Client: The target is an acetyltransferase (GNAT) domain-containing protein from Pseudomonadota.

Target sequence: MIRRATADDLARVDLLIKAHPSALMDKGIDQLHEMLEAEDCEILIREDQGFAGFATLHMLYDQVWYLDNFAVDGPGQGQKLIRDMLAVVFDELGAHRLMCDVVFDNAAGMTAMRRAGFTFEGNMRQCWKRGGIWVDCHAFSMLAPEWQKIRG

Starting minibinder: DDDDDDDLLRLLDKAEAGDEEAAAAVLEARGVSEDEIEGFADMSFTQFTRWLREVVEANGGLHPDQLFRFLLGQYRQAQQ

Predicted starting complex, target first:
Amino acid sequence: MIRRATADDLARVDLLIKAHPSALMDKGIDQLHEMLEAEDCEILIREDQGFAGFATLHMLYDQVWYLDNFAVDGPGQGQKLIRDMLAVVFDELGAHRLMCDVVFDNAAGMTAMRRAGFTFEGNMRQCWKRGGIWVDCHAFSMLAPEWQKIRG
Amino acid sequence: DDDDDDDLLRLLDKAEAGDEEAAAAVLEARGVSEDEIEGFADMSFTQFTRWLREVVEANGGLHPDQLFRFLLGQYRQAQQ
Repeated sequence: MIRRATADDLARVDLLIKAHPSALMDKGIDQLHEMLEAEDCEILIREDQGFAGFATLHMLYDQVWYLDNFAVDGPGQGQKLIRDMLAVVFDELGAHRLMCDVVFDNAAGMTAMRRAGFTFEGNMRQCWKRGGIWVDCHAFSMLAPEWQKIRG
Repeated sequence: DDDDDDDLLRLLDKAEAGDEEAAAAVLEARGVSEDEIEGFADMSFTQFTRWLREVVEANGGLHPDQLFRFLLGQYRQAQQ
């Protein structure tokens, strides 16, 4: 089950982001509160007998959205979160295109994007200075017609 | 037109590789000042994406994904 976050969720989301510093840039809880009040952002919560994960999304331009962070709590939740989030992005928010990028050494994240049906779009060279070292990210996207084919 | 587009894409590629002259040329061509880049450190990501939409609109929507990727790198650098 997926739903919009409330203020009560943000401590858990912030904690999960901070648990993955090699893969996720820290926002801080104040930025998460700002997102709850913004019309051009979404924080989605997956529940499966409690908190199972989250996704944060920003609109970049008309009908184009960006997935900036997502993480799950517990095994087997990743593809379920991604599929629930895709339905919100394309079916509810009316996106044409969803973009994301995955840091070069996050093999699990890249596998997750490919399994969910995202298309690799290229290497973003030195896109993140992580702990004083420039690292690459791999760009992925999904288009609305591709989602329609996946969902059936 | 296609020569100008190719030149900008080459500049974006060089800027992503760390070429400071190419990075400055991209910013100048898109009307992005150094003061705006310095301001990234004080922006939330939500403020950054809203600012980006304004830049893309001001440039007639030309190459928005490439511009986003380049500016995202600059934003991430400023958050360190």

Consultant: The structures and outcomes discussed here are computed, so they are plausible predictions that no measurement has confirmed.

Client: What does Phe68Met/Leu72Ile/Gln80Asn do to the binder?

Consultant: It scores below the starting design. In helix 5, Met68 keeps the phenylalanine's contacts with target Leu60 and Met99 but trades Tyr66 for Tyr61, while Ile72 settles against target Tyr66 and Met124. At the binder's tip, the shorter Asn80 loses the hydrogen bond to the target's Lys129 backbone. Losing the ring or that bond could outweigh the new packing.

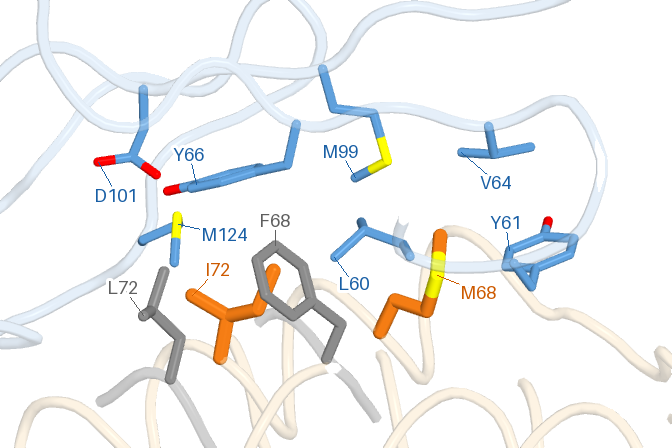
Phe68Met and Leu72Ile near target Leu60, Tyr66, Met99 and Met124, with old side chains gray, new ones orange and target residues blue. Dashes in these pictures mark polar contacts in a single prediction; the text goes by what most predictions agree on, which may be fewer bonds.

Client: How about Phe45Ile/Val56Ala/Phe68Leu?

Consultant: Predicted binding is sharply reduced, and no reliable complex emerges. In the starting design, helix 4 rests Phe45 against target His58, Tyr66 and Asp68, and Val56 against target Tyr61. Along with Phe68, both become smaller, probably leaving too little to fill the interface.

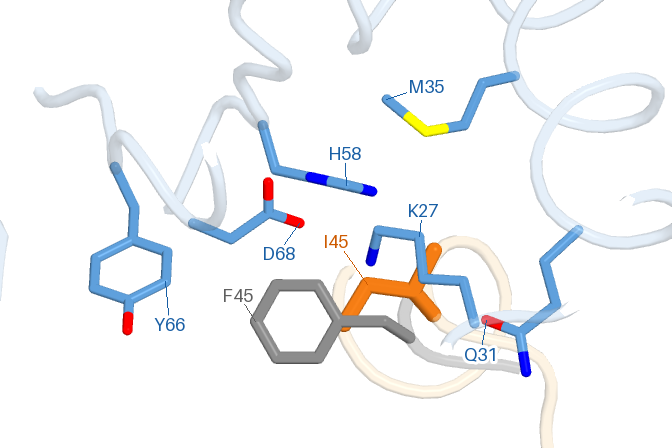
Phe45Ile, overlaid on the earlier pose, near target His58, Tyr66 and Asp68.

Client: And Phe45Val/Thr49Ile/Arg69Tyr?

Consultant: This variant scores far below the start, with its placement uncertain. It removes the Phe45 ring, alters Thr49 where it meets target His58 and Leu60, and gives up Arg69's salt bridge to target Glu121. Their separate costs are unknown.

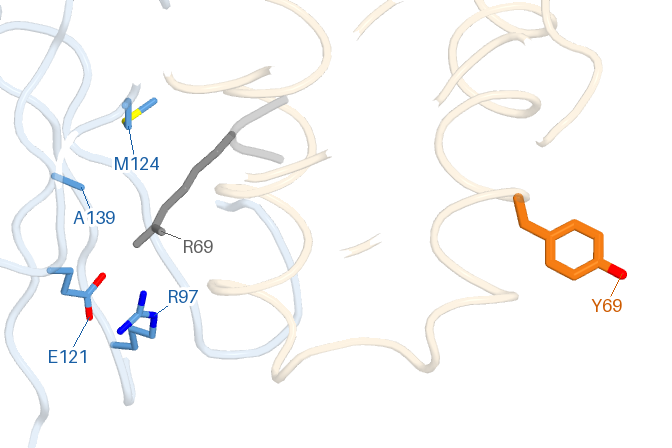
Arg69Tyr, overlaid on the earlier pose, near target Arg97, Glu121 and Met124.

Client: What happens with Thr46Ile/Gln47Trp/Asp65Leu?

Consultant: It is expected to be a much weaker binder, with no dependable pose. Binder Thr46 normally hydrogen-bonds to target His58, and Asp65 bonds to target Tyr61 and pairs with Arg97. Hydrocarbon side chains cannot make those bonds. Trp47 also adds bulk where glutamine only grazes target Glu34.

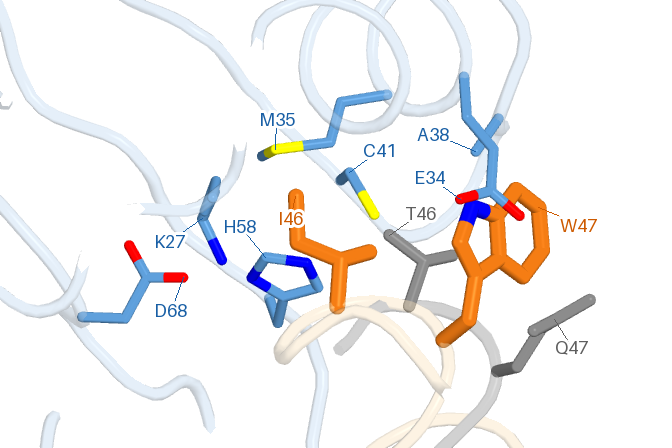
Thr46Ile and Gln47Trp, overlaid on the earlier pose, near target Glu34, Cys41 and His58.

Client: What about Phe68Leu/Arg69Gln/Arg76Met?

Consultant: The combination is computed to be highly unfavorable, and the model cannot place it reliably. Arg76 in helix 5 ordinarily lies against target Met25, hydrogen-bonds to Tyr66 and forms a salt bridge with Asp101. Methionine offers length without the charged tip. The Phe68 ring and Arg69's salt bridge disappear too.

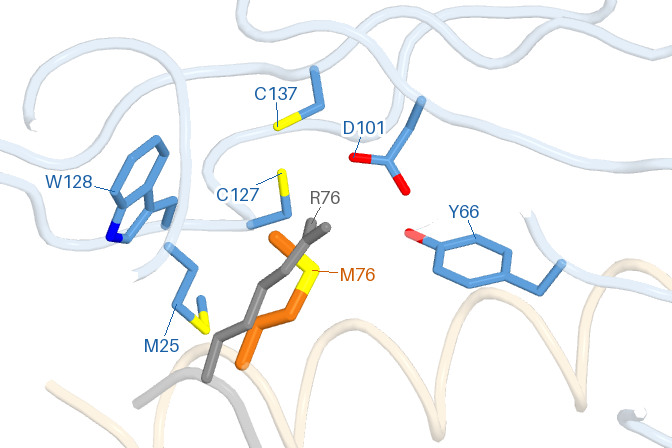
Arg76Met near target Met25, Tyr66 and Asp101.

Client: How does Asp13Tyr/Asp65Ser/Phe68His fare?

Consultant: It scores well below the start and finds no convincing pose. Serine lacks Asp65's charge for target Arg97, and histidine is more polar than Phe68, plausibly a poor match for target Leu60 and Met99. Asp13, in helix 1, has only a glancing contact with target Arg125 to lose.

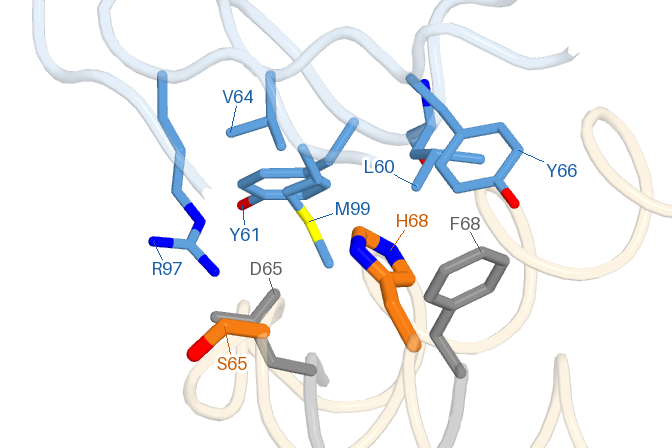
Phe68His and Asp65Ser near target Leu60, Tyr61, Arg97 and Met99.

Client: What is the result of Asp13Arg/Pro64Ala/Arg69Trp?

Consultant: Predicted binding is improved, and this becomes the current lead. Arg69 pairs with target Glu121 but also sits near the like-charged Arg97. Trp69 instead spreads across target Tyr66, Met99, Cys100, Asp101, Met124 and Ala139. Ala64 preserves proline's contacts with target Tyr61, and Arg13 makes no lasting contact. The broad indole ring is the likeliest source of the gain, though it is not tested alone.

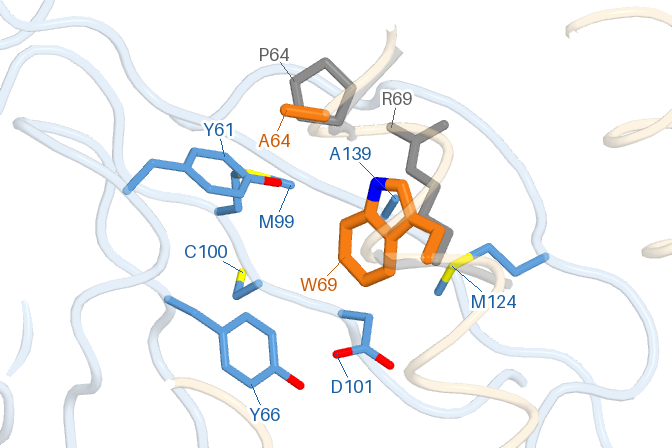
Arg69Trp and Pro64Ala near target Tyr61, Tyr66, Met99 and Met124.

Client: On that background, what does Phe68Leu/Trp69Lys/Gln80Asp do?

Consultant: It is predicted to weaken binding greatly. Lys69 restores the salt bridge to target Glu121 but keeps only Met124 from the tryptophan's patch, and Leu68 hardly reaches target Leu60. Asp80 shifts its hydrogen bond from the target's Lys129 backbone to that of Gly131. The recovered charge pair apparently cannot replace the aromatic packing.

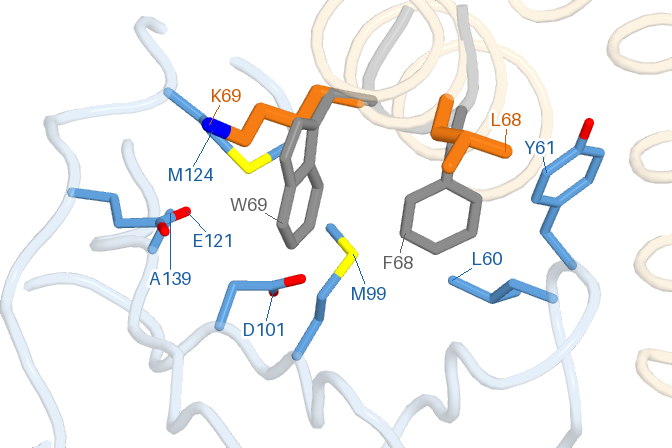
Trp69Lys and Phe68Leu near target Leu60, Met99, Glu121 and Met124.

Client: And Glu16Ile/Ile37Val/Ala41Gly?

Consultant: This variant scores above the current lead and replaces it. In helix 1, Glu16 only brushes target Arg125, whereas Ile16 rests on target Met124, plausibly extending the hydrophobic contact made by Trp69. Binder Arg76 also picks up target Trp128. Positions 37 and 41 in helix 3 stay clear of the target, though they could contribute indirectly.

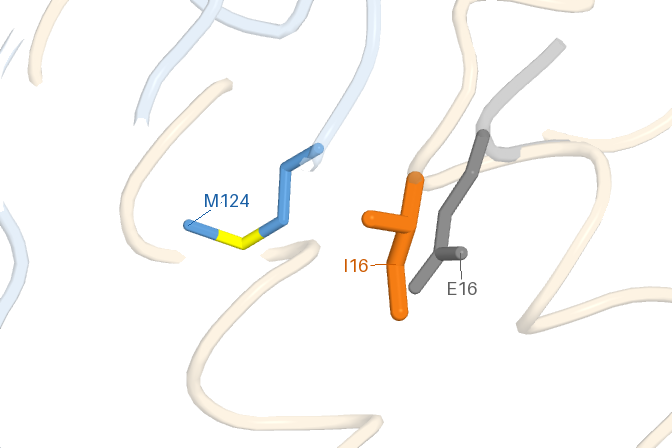
Glu16Ile beside target Met124.

Client: What about Ser44Glu/Arg50Leu/Arg53Val?

Consultant: A far weaker binder is expected, with no trustworthy pose. Both helix 4 arginines form salt bridges with target Asp40, and Arg53 also bonds to the target backbone at Met59 and Leu60. Leucine and valine can do neither. In the preceding loop, Glu44 brings a negative charge toward target Glu34, serine's hydrogen-bond partner, and may repel it.

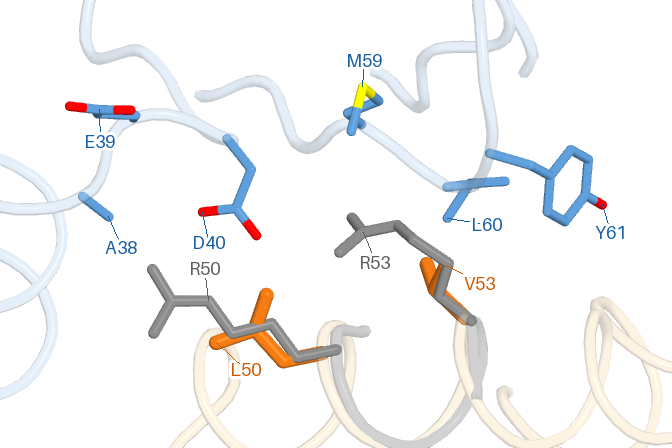
Arg53Val and Arg50Leu, overlaid on the earlier pose, near target Asp40, Met59 and Leu60.

Client: How does Asp65Thr/Trp69Asp/Leu72Ile compare?

Consultant: It falls far below the current lead, and its position on the target is unresolved. Thr65 cannot form the salt bridge to target Arg97. Asp69 replaces the large ring with a small acid near target Asp101 and Glu121, probably costing packing and adding repulsion. Leu72 has little contact to lose.

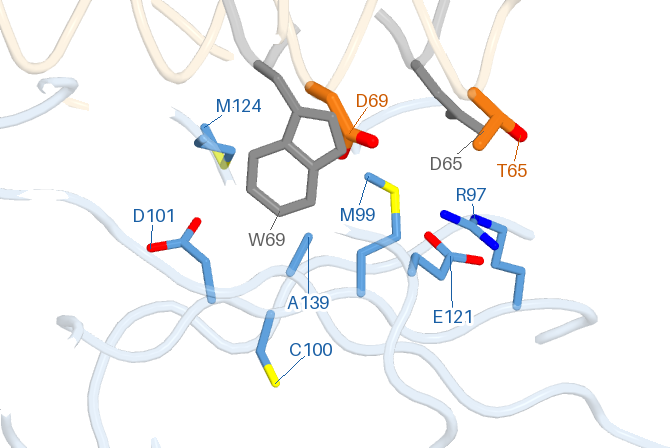
Trp69Asp and Asp65Thr near target Arg97, Met99, Asp101 and Glu121.

Client: What comes of Asp6Glu/Ala24Arg/Gly73Ile?

Consultant: Predicted binding is essentially unchanged, so the current lead stays. Ile73 in helix 5 meets target Met124 and Cys127, where glycine only skims Cys127, but binder Arg76 loses target Trp128. These effects may cancel. Positions 6 and 24 make no steady contact either way.

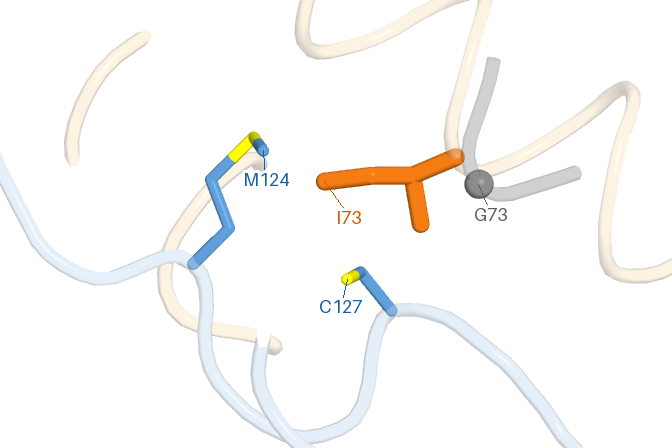
Gly73Ile beside target Met124 and Cys127.

Client: And Thr49Ala/Val56Met/Phe68Gly?

Consultant: This set is computed to be strongly unfavorable. Ala49 still meets target His58, and Met56 still meets target Tyr61. Gly68, however, abandons target Leu60 and Tyr66 and scarcely reaches Met99, while binder Asp65 loses its backbone hydrogen bond to target Tyr61. The missing ring is the main suspect, especially as glycine also tends to destabilize helices.

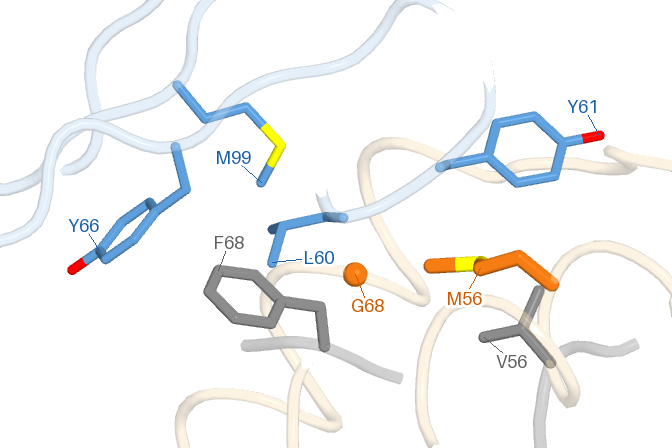
Phe68Gly and Val56Met near target Leu60, Tyr61, Tyr66 and Met99.

Client: What does Ile16Arg/Ala64Pro/Leu67Ala give?

Consultant: Predicted binding is reduced. Arg16 gives up the packing on target Met124 and only grazes the like-charged Arg125. Pro64 keeps alanine's contacts with target Tyr61, but neighboring binder Asp65 loses its hydrogen bonds to that tyrosine. Either loss could matter, as could shrinking Leu67, which makes no steady target contact but may support the fold.

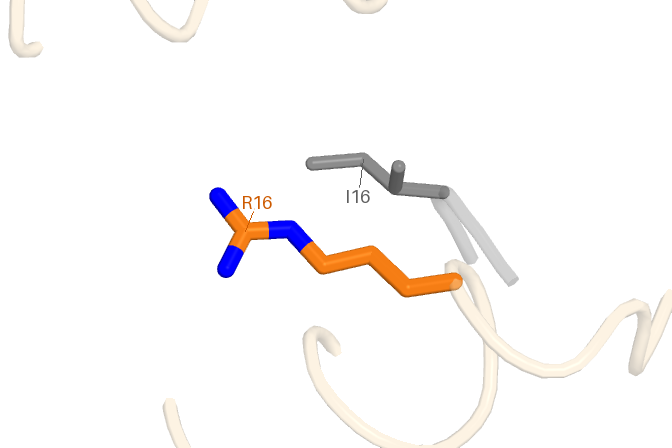
Ile16Arg, with the earlier binder overlaid on the new pose and no target residue near enough to draw.

Client: How about Phe45Ala/Gln47Leu/Arg50Glu?

Consultant: It is predicted to weaken binding severely, leaving no credible pose. Alanine cannot cover the patch that Phe45 occupies at target His58, Tyr66 and Asp68. Glu50 reverses the charge facing target Asp40, likely turning attraction into repulsion. Gln47 is only marginally involved in the interface.

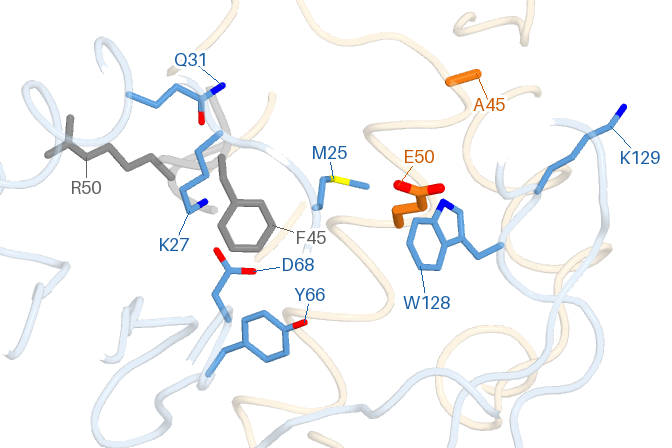
Phe45Ala and Arg50Glu, overlaid on the earlier pose, with target Gln31, Tyr66 and Asp68.

Client: What happens with Thr49Tyr/Arg76His/Gln79Met?

Consultant: The variant scores far below the current lead and cannot be placed with confidence. Tyr49 may be too bulky against target His58. Histidine is shorter than Arg76 and usually neutral, so the salt bridge to target Asp101 probably goes. Met79 replaces a glutamine resting on target Met25, with unknown effect.

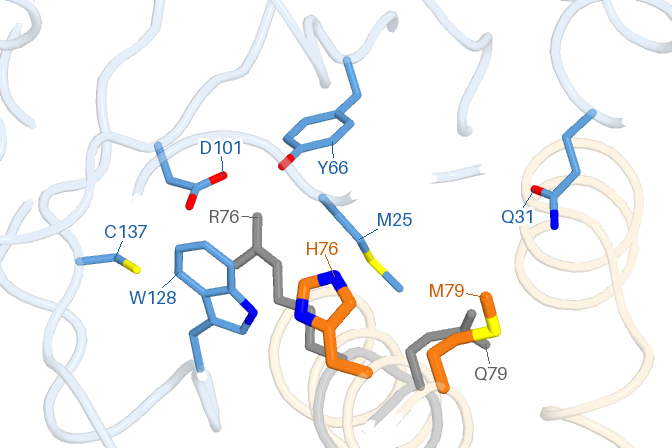
Arg76His and Gln79Met near target Met25, Tyr66 and Asp101.

Client: And Ala24Arg/Arg30Tyr/Glu54Lys?

Consultant: It is expected to be a stronger binder and becomes the current lead. None of these positions, in helices 2 and 4, holds a steady target contact before or after. Binder Phe45 gains target Lys27 while Thr46 loses target Glu34, but the contacts do not really explain the improvement.

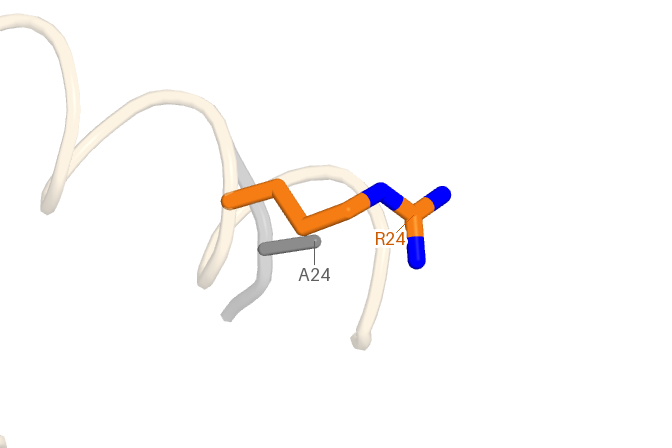
Ala24Arg, with no target residue near enough to draw.

Client: What about Ala17Asn/Leu52Lys/Gln80Arg?

Consultant: This one is computed to be unfavorable. Asn17 in helix 1 gains packing and a hydrogen bond to the backbone of target Arg125. However, Arg80 loses glutamine's hold on target Lys129, perhaps through charge repulsion, and Lys52 puts a charge where leucine lightly touches target Leu60 and Tyr61. Those costs seem to outweigh the new bond.

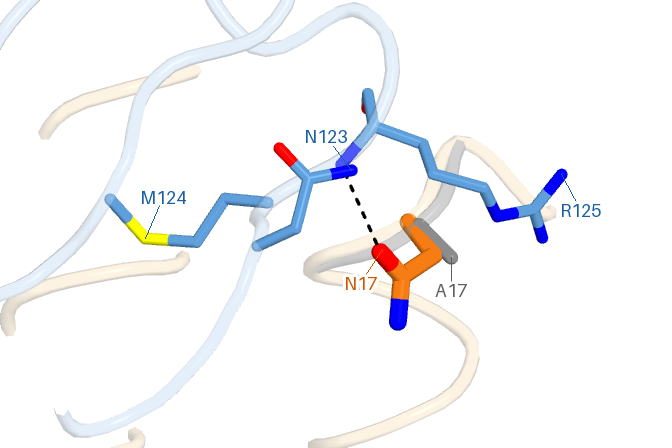
Ala17Asn near target Asn123, Met124 and Arg125.

Client: Which design comes out best overall?

Consultant: The one combining Asp13Arg/Pro64Ala/Arg69Trp, Glu16Ile/Ile37Val/Ala41Gly and Ala24Arg/Arg30Tyr/Glu54Lys. It scores far above the start, with a confidently predicted interface.

Final sequence: DDDDDDDLLRLLRKAIAGDEEAARAVLEAYGVSEDEVEGFGDMSFTQFTRWLRKVVEANGGLHADQLFWFLLGQYRQAQQ

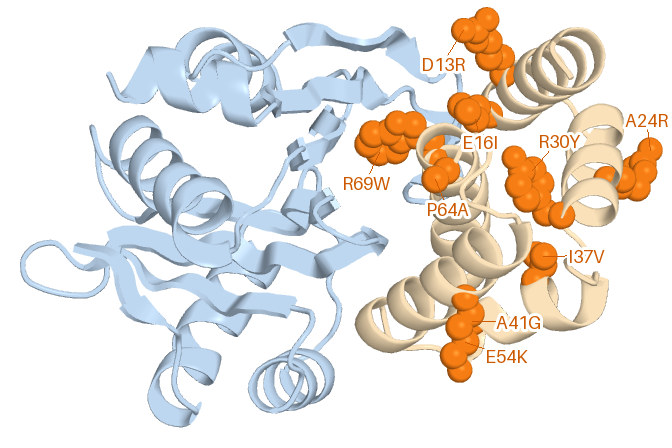
The final complex, with the target pale blue, the binder pale orange and side chains that differ from the start as orange spheres.

Client: So what does this target want from a binder?

Consultant: The predictions favor large aromatic side chains on helices 4 and 5: Phe45 against target His58 and Tyr66, Phe68 against target Leu60, Tyr66 and Met99, and Trp69 across the target surface around Met99 and Met124. A hydrophobic Ile16 appears to extend that patch.

Around this core, they favor matched charges, with binder Arg50 and Arg53 facing target Asp40, Asp65 facing target Arg97, and Arg76 facing target Asp101. At the edges, the best design keeps Ser44 bonded to target Glu34, Gln80 bonded to the target's Lys129 backbone, and Val56 and Ala64 against target Tyr61.

The predictions argue against shrinking the aromatics, removing those charges, or placing like charges opposite each other. Added contacts do not guarantee a gain, and because every variant combines mutations, each single-residue preference remains an inference.